The target is a small bacterial protein containing a DUF1858 domain, and the binder is a nanobody. The site spans helical stretches and neighbouring loops of the target, mixing hydrophobic side chains with charged ones. Every complex here is a computed model, and every binding outcome is a prediction drawn from such models, with nothing measured.

Target sequence: MALITSGMTVLDIVAKWESTQAIFKSYDALAGECICCNALFESLEKMAEKYSLDLNTILNELETAARG

Starting nanobody, numbered sequentially rather than by an antibody scheme: EVQLQASGGGFVQPGGSLRLSCAASGYTLSTASVGWFRQAPGKEREFVSAIISGKRVMTYYADSVKGRFTISRDNSKNTVYLQMNSLRAEDTATYYCAPLEPGGGYEYYLDDDYWGQGTQVTVSS

Folding the sequences together gives this model.
């Protein structure tokens, strides 16, 4: 069972698993801005669409970080 | 049930500063994640800043306030603060603080059960 789903917001994820902040930070360069500053209330799905990022890759990285 | 009380608002000129306080009774803020939100008349409530509990304290800011507002916590007073500097007319709003629920969606923060009475900040020349 996945801990993190694409419908969860960036805020919900970093609030529950502090280790996931580093995952989002690793994507700031590709996004061109601070994701946690500018997309905090966006779902992962919307965030990935906004920044043209690979949602499945990000989900896997977040799950790994949350399971820690 | 937890209800956080925001206070410290007032009337201030552009460029001025105010410090808002978020206090709770029956709730320990040192282990909690707390968010500040604001709502201007006729607008939706919007996120302002958050302080997230964890092994390291993490803070986040809406882009519109970054560099001007600072969120902090004083555990000895069980209080979260929002220091607002370089205030602008567009910062005029009722400001609210609420606990951030891990694993909850955005709709939890739209639920009136998490909002106390806000504190009015008015920035006008």
């Amino acid at each position: 069972m996945a801990l993190i789903t694409s419908g969860m917001t960036v805020l919900d994820i970093v609030a529950k698993w502090e280790s996931t902040q580093a995952i989002f930070k690793s994507y700031d360069a590709l996004a061109g801005e601070c994701i946690c500053c500018n997309a905090l209330f966006e779902s992962l799905e919307k965030m990935a669409e906004k920044y043209s990022l690979d949602l499945n890759t990000i989900l896997n990285e977040l799950e790994t970080a949350a399971r820690g | 049930e937890v209800q956080l009380q925001a206070s410290g608002g007032g009337f201030v000129q552009p460029g001025g500063s105010l410090r808002l306080s978020c206090a709770a009774s029956g709730y320990t803020l040192s282990t909690a994640s707390v968010g500040w939100f604001r709502q201007a008349p006729g607008k939706e409530r919007e996120f302002v800043s958050a302080i997230i509990s964890g092994k390291r304290v993490m803070t986040y800011y809406a882009d519109s306030v970054k560099g001007r507002f600072t969120i902090s916590r004083d555990n000895s007073k069980n209080t979260v603060y929002l220091q607002m500097n370089s205030l602008r007319a567009e910062d005029t709003a009722t400001y609210y603080c609420a606990p951030l629920e891990p694993g909850g969606g955005y709709e939890y923060y739209l639920d009136d059960d998490y909002w106390g009475q806000g504190t009015q900040v008015t920035v006008s020349s």

At the outset, the nanobody's framework lies against the target's V14, Q21, C36 to N38, L40 and F41. CDR2 meets the target's A15 and E18, and CDR3 reaches its L11, K16 and F41. Each step mutates the current lead, initially this starting nanobody, and is compared with it.

## Step 1: positions 52 and 56

What does I52L+R56K do in CDR2? It ranks about level with the current lead. Leucine keeps isoleucine's contact with the target's A15 and adds one with L11, while lysine, like arginine, only grazes the target's E18. Both mutations conserve the side chain's character, which may be why little changes. Neither is kept.

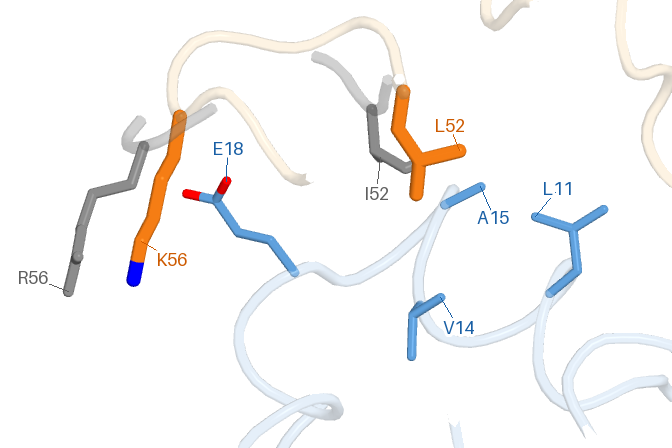
I52L+R56K beside the target's L11, V14, A15 and E18, with old side chains in gray, new ones in orange and target residues in blue. Only one of the repeated predictions is pictured each time, with dashes for its possible hydrogen bonds; some don't hold up in repeat predictions, and the text doesn't count them.

## Step 2: positions 54 and 109

How does G54Y+Y109R, spanning CDR2 and CDR3, fare? The prediction is essentially unchanged. The new tyrosine rests against the target's A15 and K16, but arginine gives up the old tyrosine's contact with its F41. Elsewhere, binder R56 settles against target E18, binder G103 gains a backbone hydrogen bond to target D12, and binder P102 leaves target K16. Gains and losses may cancel, and the lead stays.

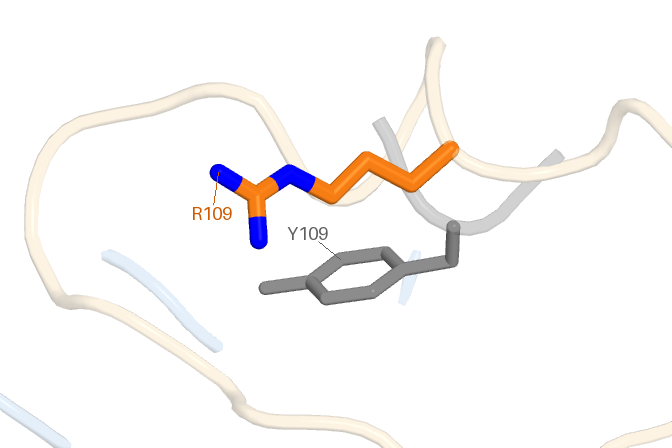
Y109R, with the old binder overlaid on the new pose and no target residue near enough to draw.

## Step 3: positions 53 and 100

Does S53N+L100I make a difference? No clear one is predicted. In CDR2, asparagine just brushes the target's A15, where serine had no lasting contact. In CDR3, isoleucine covers the target's L11 as leucine did, suggesting that either aliphatic shape suits it. Binder D63 also picks up target C37, but the pair is not adopted.

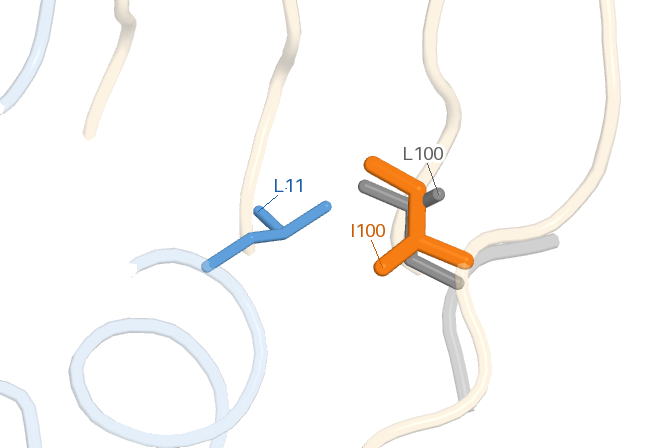
L100I next to the target's L11.

## Step 4: positions 104 and 106

What follows from G104A+Y106E in CDR3? The design comes out about even. Alanine only skims the target's T9 and D12. Glutamate leans on its F41 and forms a salt bridge with K46, but also sits near the negative E42, so repulsion may offset attraction. Binder L100 reaches target F41 and binder G103 hydrogen-bonds to target D12, yet the lead holds.

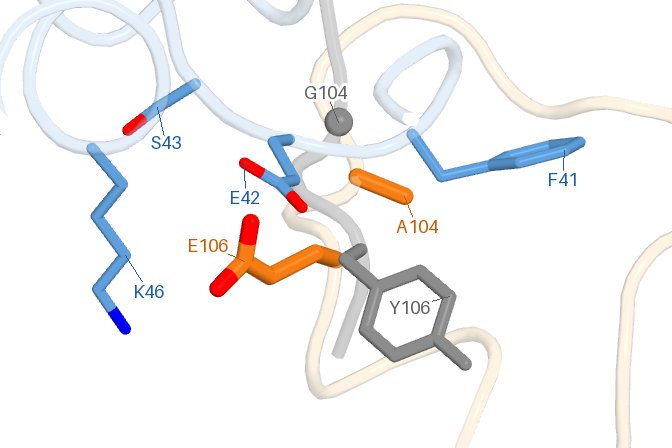
G104A+Y106E near the target's F41, E42, S43 and K46, with the old binder overlaid on the new pose.

## Step 5: positions 52 and 103

How does I52Y+G103Y compare? It is predicted to bind worse and is dropped. Before, I52 in CDR2 rested on the target's A15, and G103 in CDR3 lay at the edge of its M8, D12 and K16. With two tyrosines, the model cannot place the binder reliably. Crowding is plausible, though either ring could be responsible.

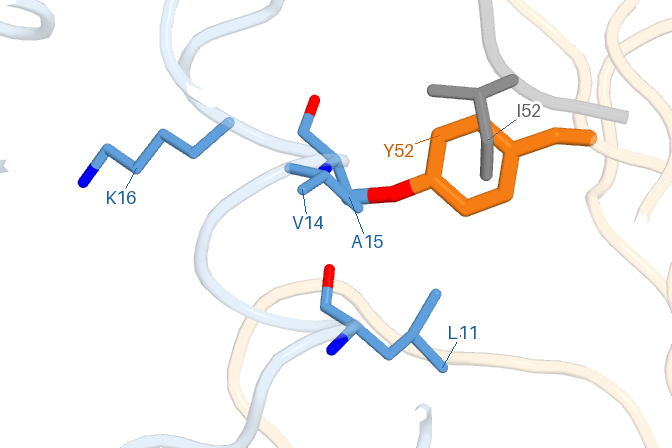
I52Y among the target's L11, V14, A15 and K16.

## Step 6: positions 53 and 102

What about S53R+P102Y? Its rank hardly moves, so the lead is unchanged. CDR2 position 53 stays clear of the target as either serine or arginine. In CDR3, tyrosine loses proline's contact with the target's K16 and finds no replacement, which suggests that this contact contributes little.

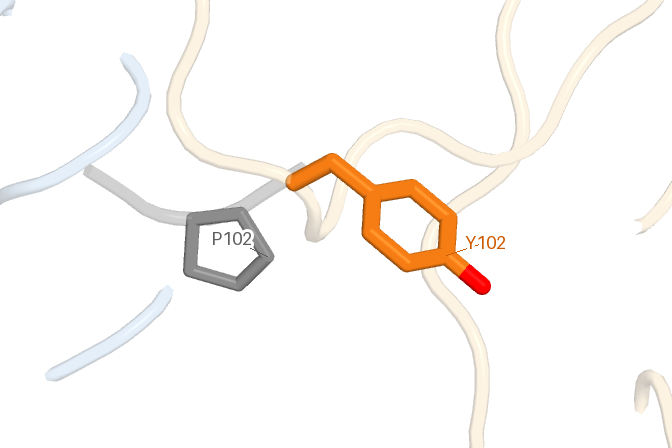
P102Y, with the old binder overlaid on the new pose and no target residue within drawing range.

## Step 7: positions 52, 54 and 103

Where does I52L+G54R+G103E land? It roughly ties with the current lead and is set aside. Leucine touches the target's V14 as well as A15, arginine makes no persistent contact, and glutamate forms a salt bridge with the target's K16. Exposed charge pairs often gain little because both partners must shed water, which may apply here.

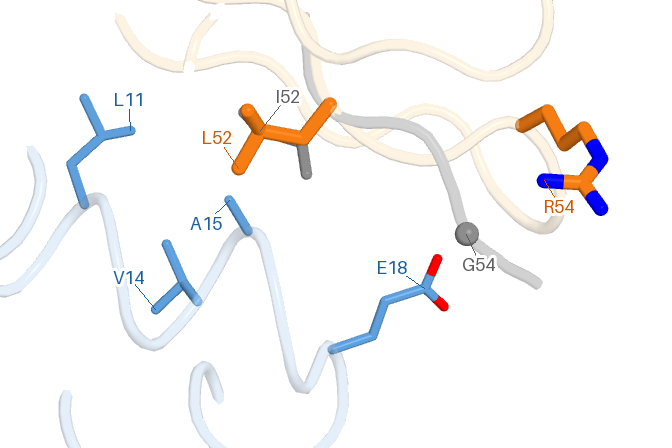
I52L+G54R with the target's L11, V14, A15 and E18.

## Step 8: positions 52, 104 and 106

What is the effect of I52S+G104D+Y106V? The trio is expected to hurt and is discarded. No dependable pose emerges, so any explanation rests on the old contacts. Serine shrinks the hydrophobic side chain that met the target's A15, aspartate brings negative charge near its D12, and valine may be too short to reach F41. Any of these could contribute.

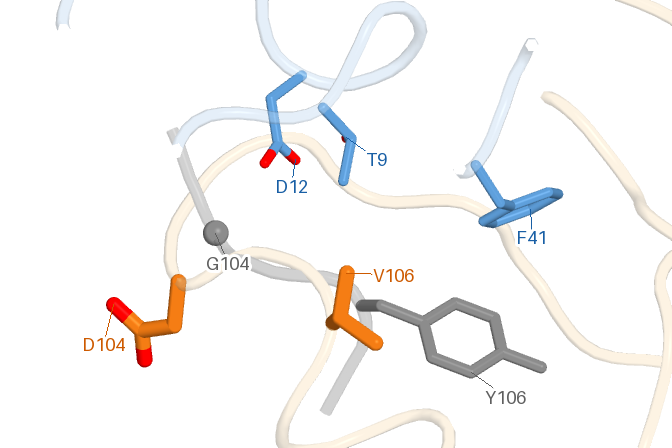
G104D+Y106V near the target's T9, D12 and F41.

## Step 9: position 104

What does G104W alone do in CDR3? It comes out ahead in the prediction and becomes the current lead. Glycine grazed the target's D12, and tryptophan only brushes T9 and F41. Around it, binder L100 gains target F41, binder G103 makes a backbone hydrogen bond to target D12, and binder P102 lets go of target K16.

The large ring may act by reshaping the loop. However, the same two gains appeared in step 4 without benefit, so contacts do not fully explain the result.

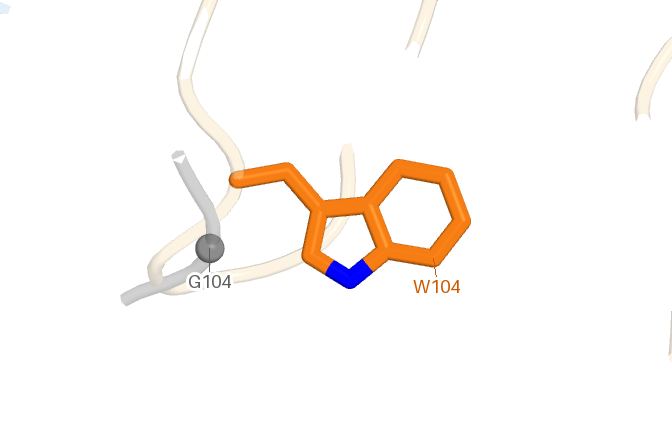
G104W, with the old binder overlaid on the new pose and no target residue close enough to show.

## Step 10: positions 56 and 100

How does R56K+L100Y perform? It ranks far worse, with no trustworthy pose, and is not kept. In the current lead, R56 forms a salt bridge with the target's E18, and L100 lies against both L11 and F41. Lysine preserves the charge and was tolerated in step 1, so suspicion falls on a tyrosine too large for leucine's place. The mutations are not separated here, so that remains an inference.

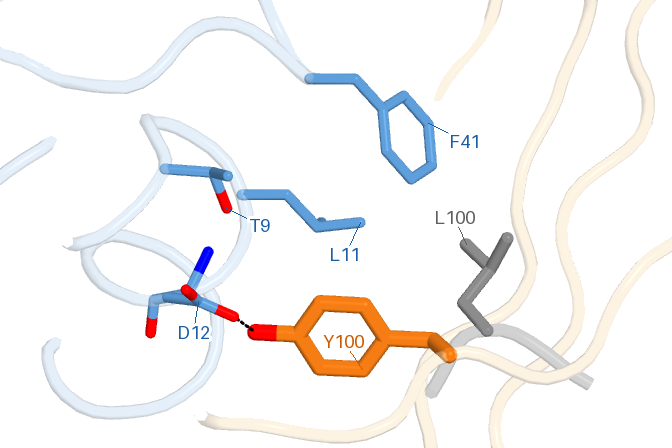
L100Y amid the target's T9, L11, D12 and F41.

## Step 11: position 102

What happens with P102K in CDR3? It is predicted to bind worse, and the lead keeps its proline. Both residues make only glancing contact with the target's D12, and lysine forms no salt bridge with it. Losing proline's rigidity might matter in this version of the loop, but the contacts offer no explanation.

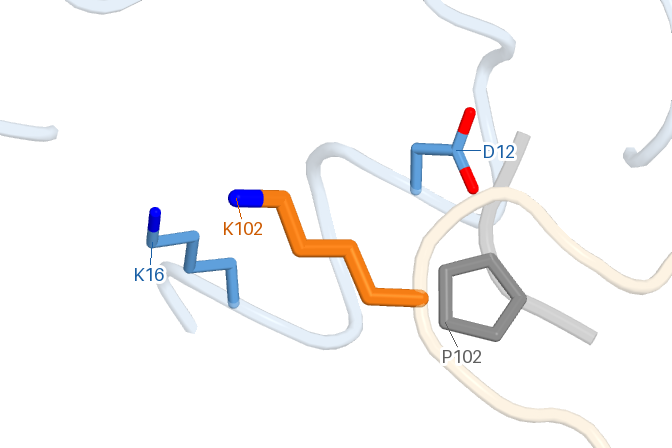
P102K near the target's D12 and K16.

## Step 12: positions 56, 101 and 106

What comes of R56N+E101V+Y106L? The combination ranks better, and all three mutations carry forward. In CDR2, asparagine replaces arginine's salt bridge to the target's E18 with a hydrogen bond. In CDR3, leucine takes over tyrosine's contact with the target's F41, while position 101 stays off the target. Removing its negative charge might suit a surface bearing D12, but no single mutation can be credited.

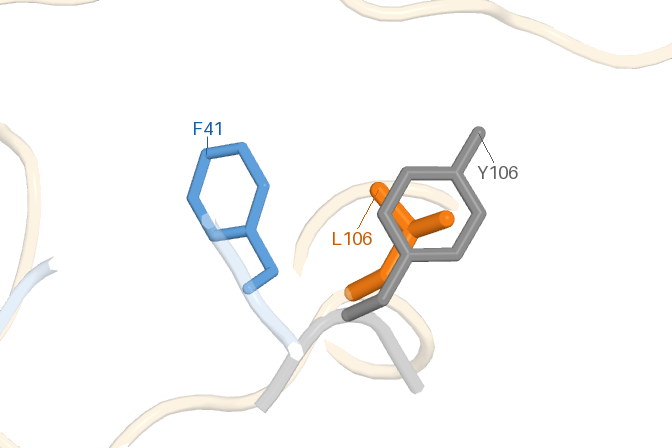
Y106L against the target's F41.

## Step 13: positions 58 and 101

How does M58R+V101E do? It falls behind in the prediction and is dropped. In CDR2, arginine keeps methionine's contact with the target's E18 and adds a hydrogen bond to the backbone of V14, but binder I52 loses the contact with target L11 that it has in this lead. The restored glutamate grazes the target's D12. Disturbed packing or like charges could each outweigh the new bond.

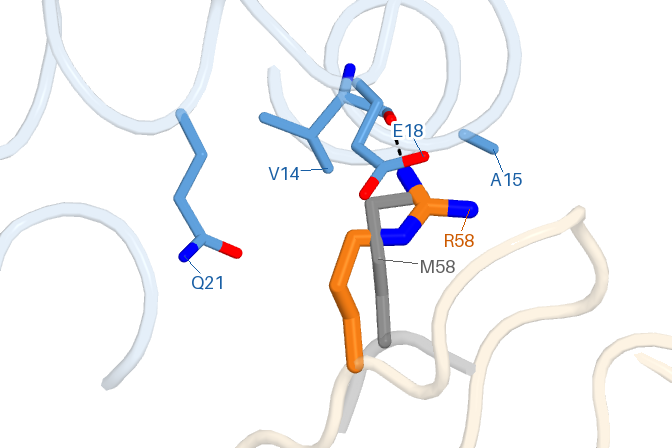
M58R beside the target's V14, A15, E18 and Q21.

## Step 14: position 56

What does the extra methylene of N56Q do? It is expected to hurt, so asparagine stays. N56 both nestles against the target's E18 and hydrogen-bonds to it. Q56 retains only a backbone hydrogen bond, and binder K55 adds another. Because the two amides share their chemistry, the shorter one probably fits this spot more closely.

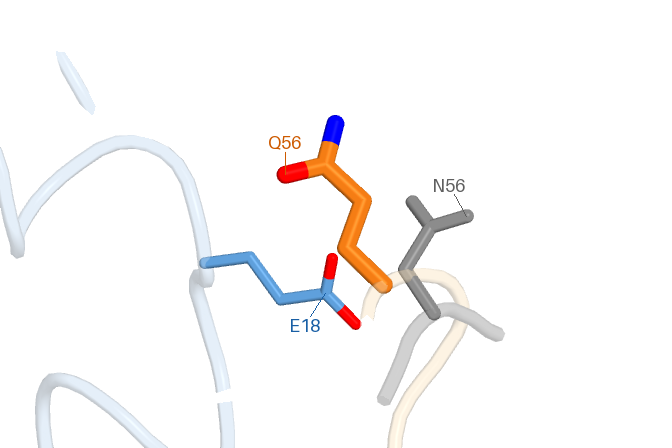
N56Q next to the target's E18.

## Step 15: positions 58, 102 and 109

How does M58H+P102Y+Y109F turn out? It is predicted to bind far worse and is discarded, with the binder's placement uncertain. In the lead, M58 lies against the target's E18, Y109 against its F41, and P102 skims D12. A rigid histidine may fit poorly where methionine can flex. Still, proline and a tyrosine hydroxyl are lost too, so the cause is unresolved.

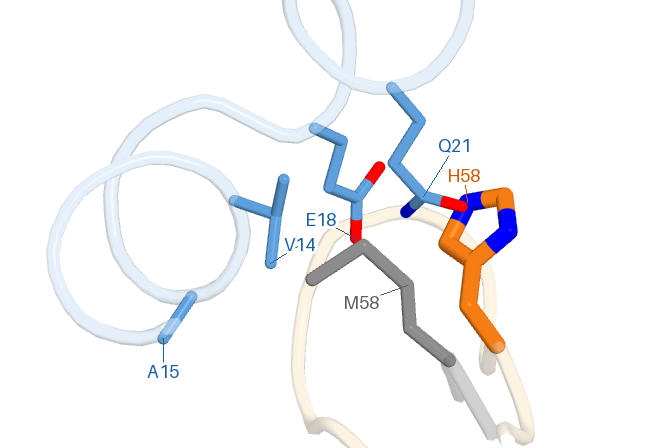
M58H with the target's V14, A15, E18 and Q21.

## Step 16: positions 33 and 102

What does S33T+P102K bring? The pair is expected to help and becomes the current lead. In CDR1, threonine lightly touches the target's L11, which serine did not. K102 lies near the target's K16, a pairing of like charges that would not ordinarily be favorable. P102K alone ranked worse in step 11, so either threonine compensates or the mutations from step 12 have changed what the loop accepts.

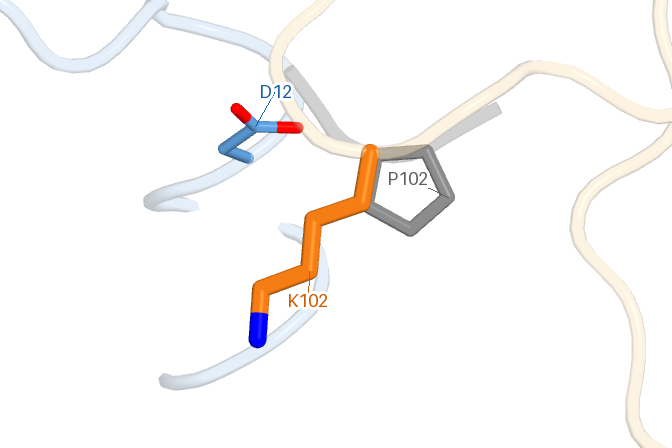
P102K near the target's D12.

## Step 17: position 57

Does V57T in CDR2 matter? It ranks worse, and valine is retained. Neither residue holds a contact with the target, so the interface does not account for this. Swapping a methyl for a hydroxyl might unsettle the loop between binder N56 and M58, which both meet the target's E18.

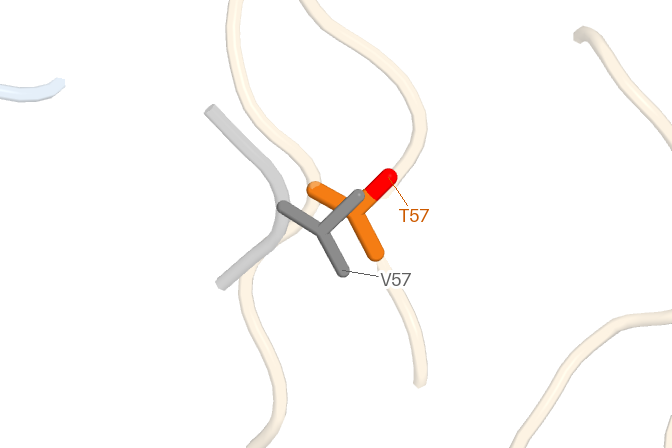
V57T, with no target residue near enough to draw.

## Step 18: positions 32 and 110

What is the result of A32I+L110Q? It comes out ahead in the prediction, and both mutations are adopted. Neither position, in CDR1 and CDR3 respectively, engages the target before or after, and binder I52 even loses its contact with target L11. The contacts leave the gain unexplained, though an effect on loop shape is possible.

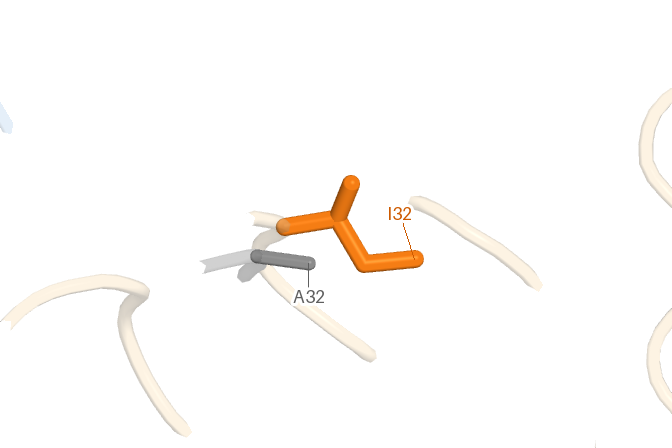
A32I, with no target residue in drawing range.

## Step 19: position 106

How does L106F in CDR3 compare? It is predicted to bind worse, so leucine remains. Both side chains lie against the target's F41. Pairing two aromatic rings is often favorable, but here the smaller, branched leucine appears to fit better.

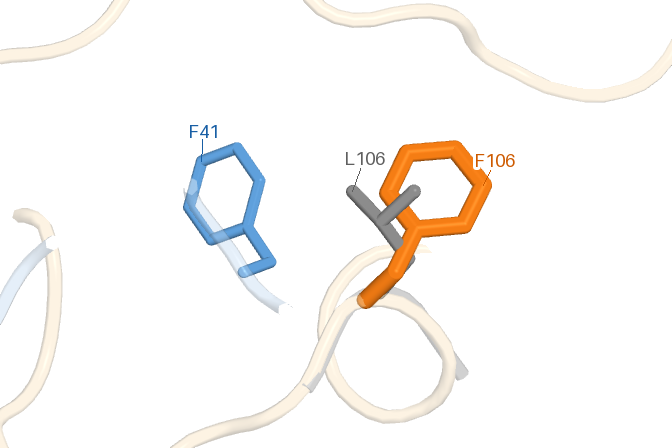
L106F against the target's F41.

## What this target wants

The best design is the lead from step 18, carrying A32I+S33T+R56N+E101V+P102K+G104W+Y106L+L110Q. It ranks far better than the start, and its interface is modelled with confidence.

Final nanobody: EVQLQASGGGFVQPGGSLRLSCAASGYTLSTITVGWFRQAPGKEREFVSAIISGKNVMTYYADSVKGRFTISRDNSKNTVYLQMNSLRAEDTATYYCAPLVKGWGLEYYQDDDYWGQGTQVTVSS

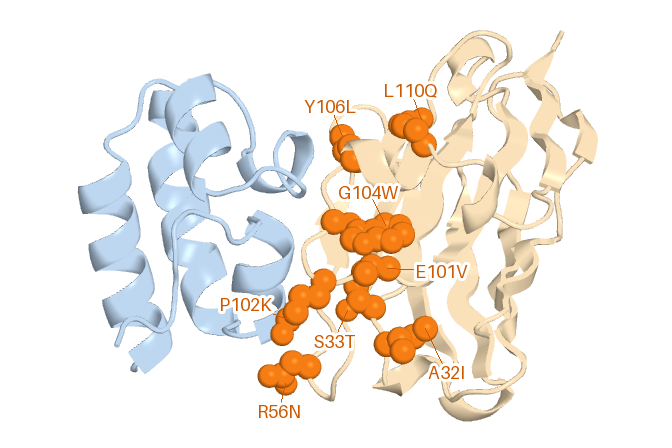
The final complex, with the target in pale blue, the binder in pale orange and side chains that differ from the start as orange spheres.

The predictions favor hydrophobic cover for the target's F41, supplied by binder F37, F47, L100, L106 and Y109. Leucine is preferred to phenylalanine at 106, and an aliphatic residue suits 100, which also meets the target's L11. The framework, never mutated here, carries much of the rest: Y60 spans the target's V14, Q21, C36 and L40, while D63 and K66 meet its C37.

In CDR2, the favored arrangement is isoleucine or leucine at 52 against the target's A15, with asparagine at 56 and methionine at 58 beside its E18. In CDR3, tryptophan at 104 is favored over glycine, alongside a G103 whose backbone bonds to the target's D12.

The models disfavor glutamine at 56 and threonine at 57. Tyrosine at 52, 100 or 103, serine at 52, and replacements for M58 also call for caution, though they were tried only in combinations. Designs with added salt bridges bring no predicted gain, and the outcome with lysine at 102 depends on the mutations around it.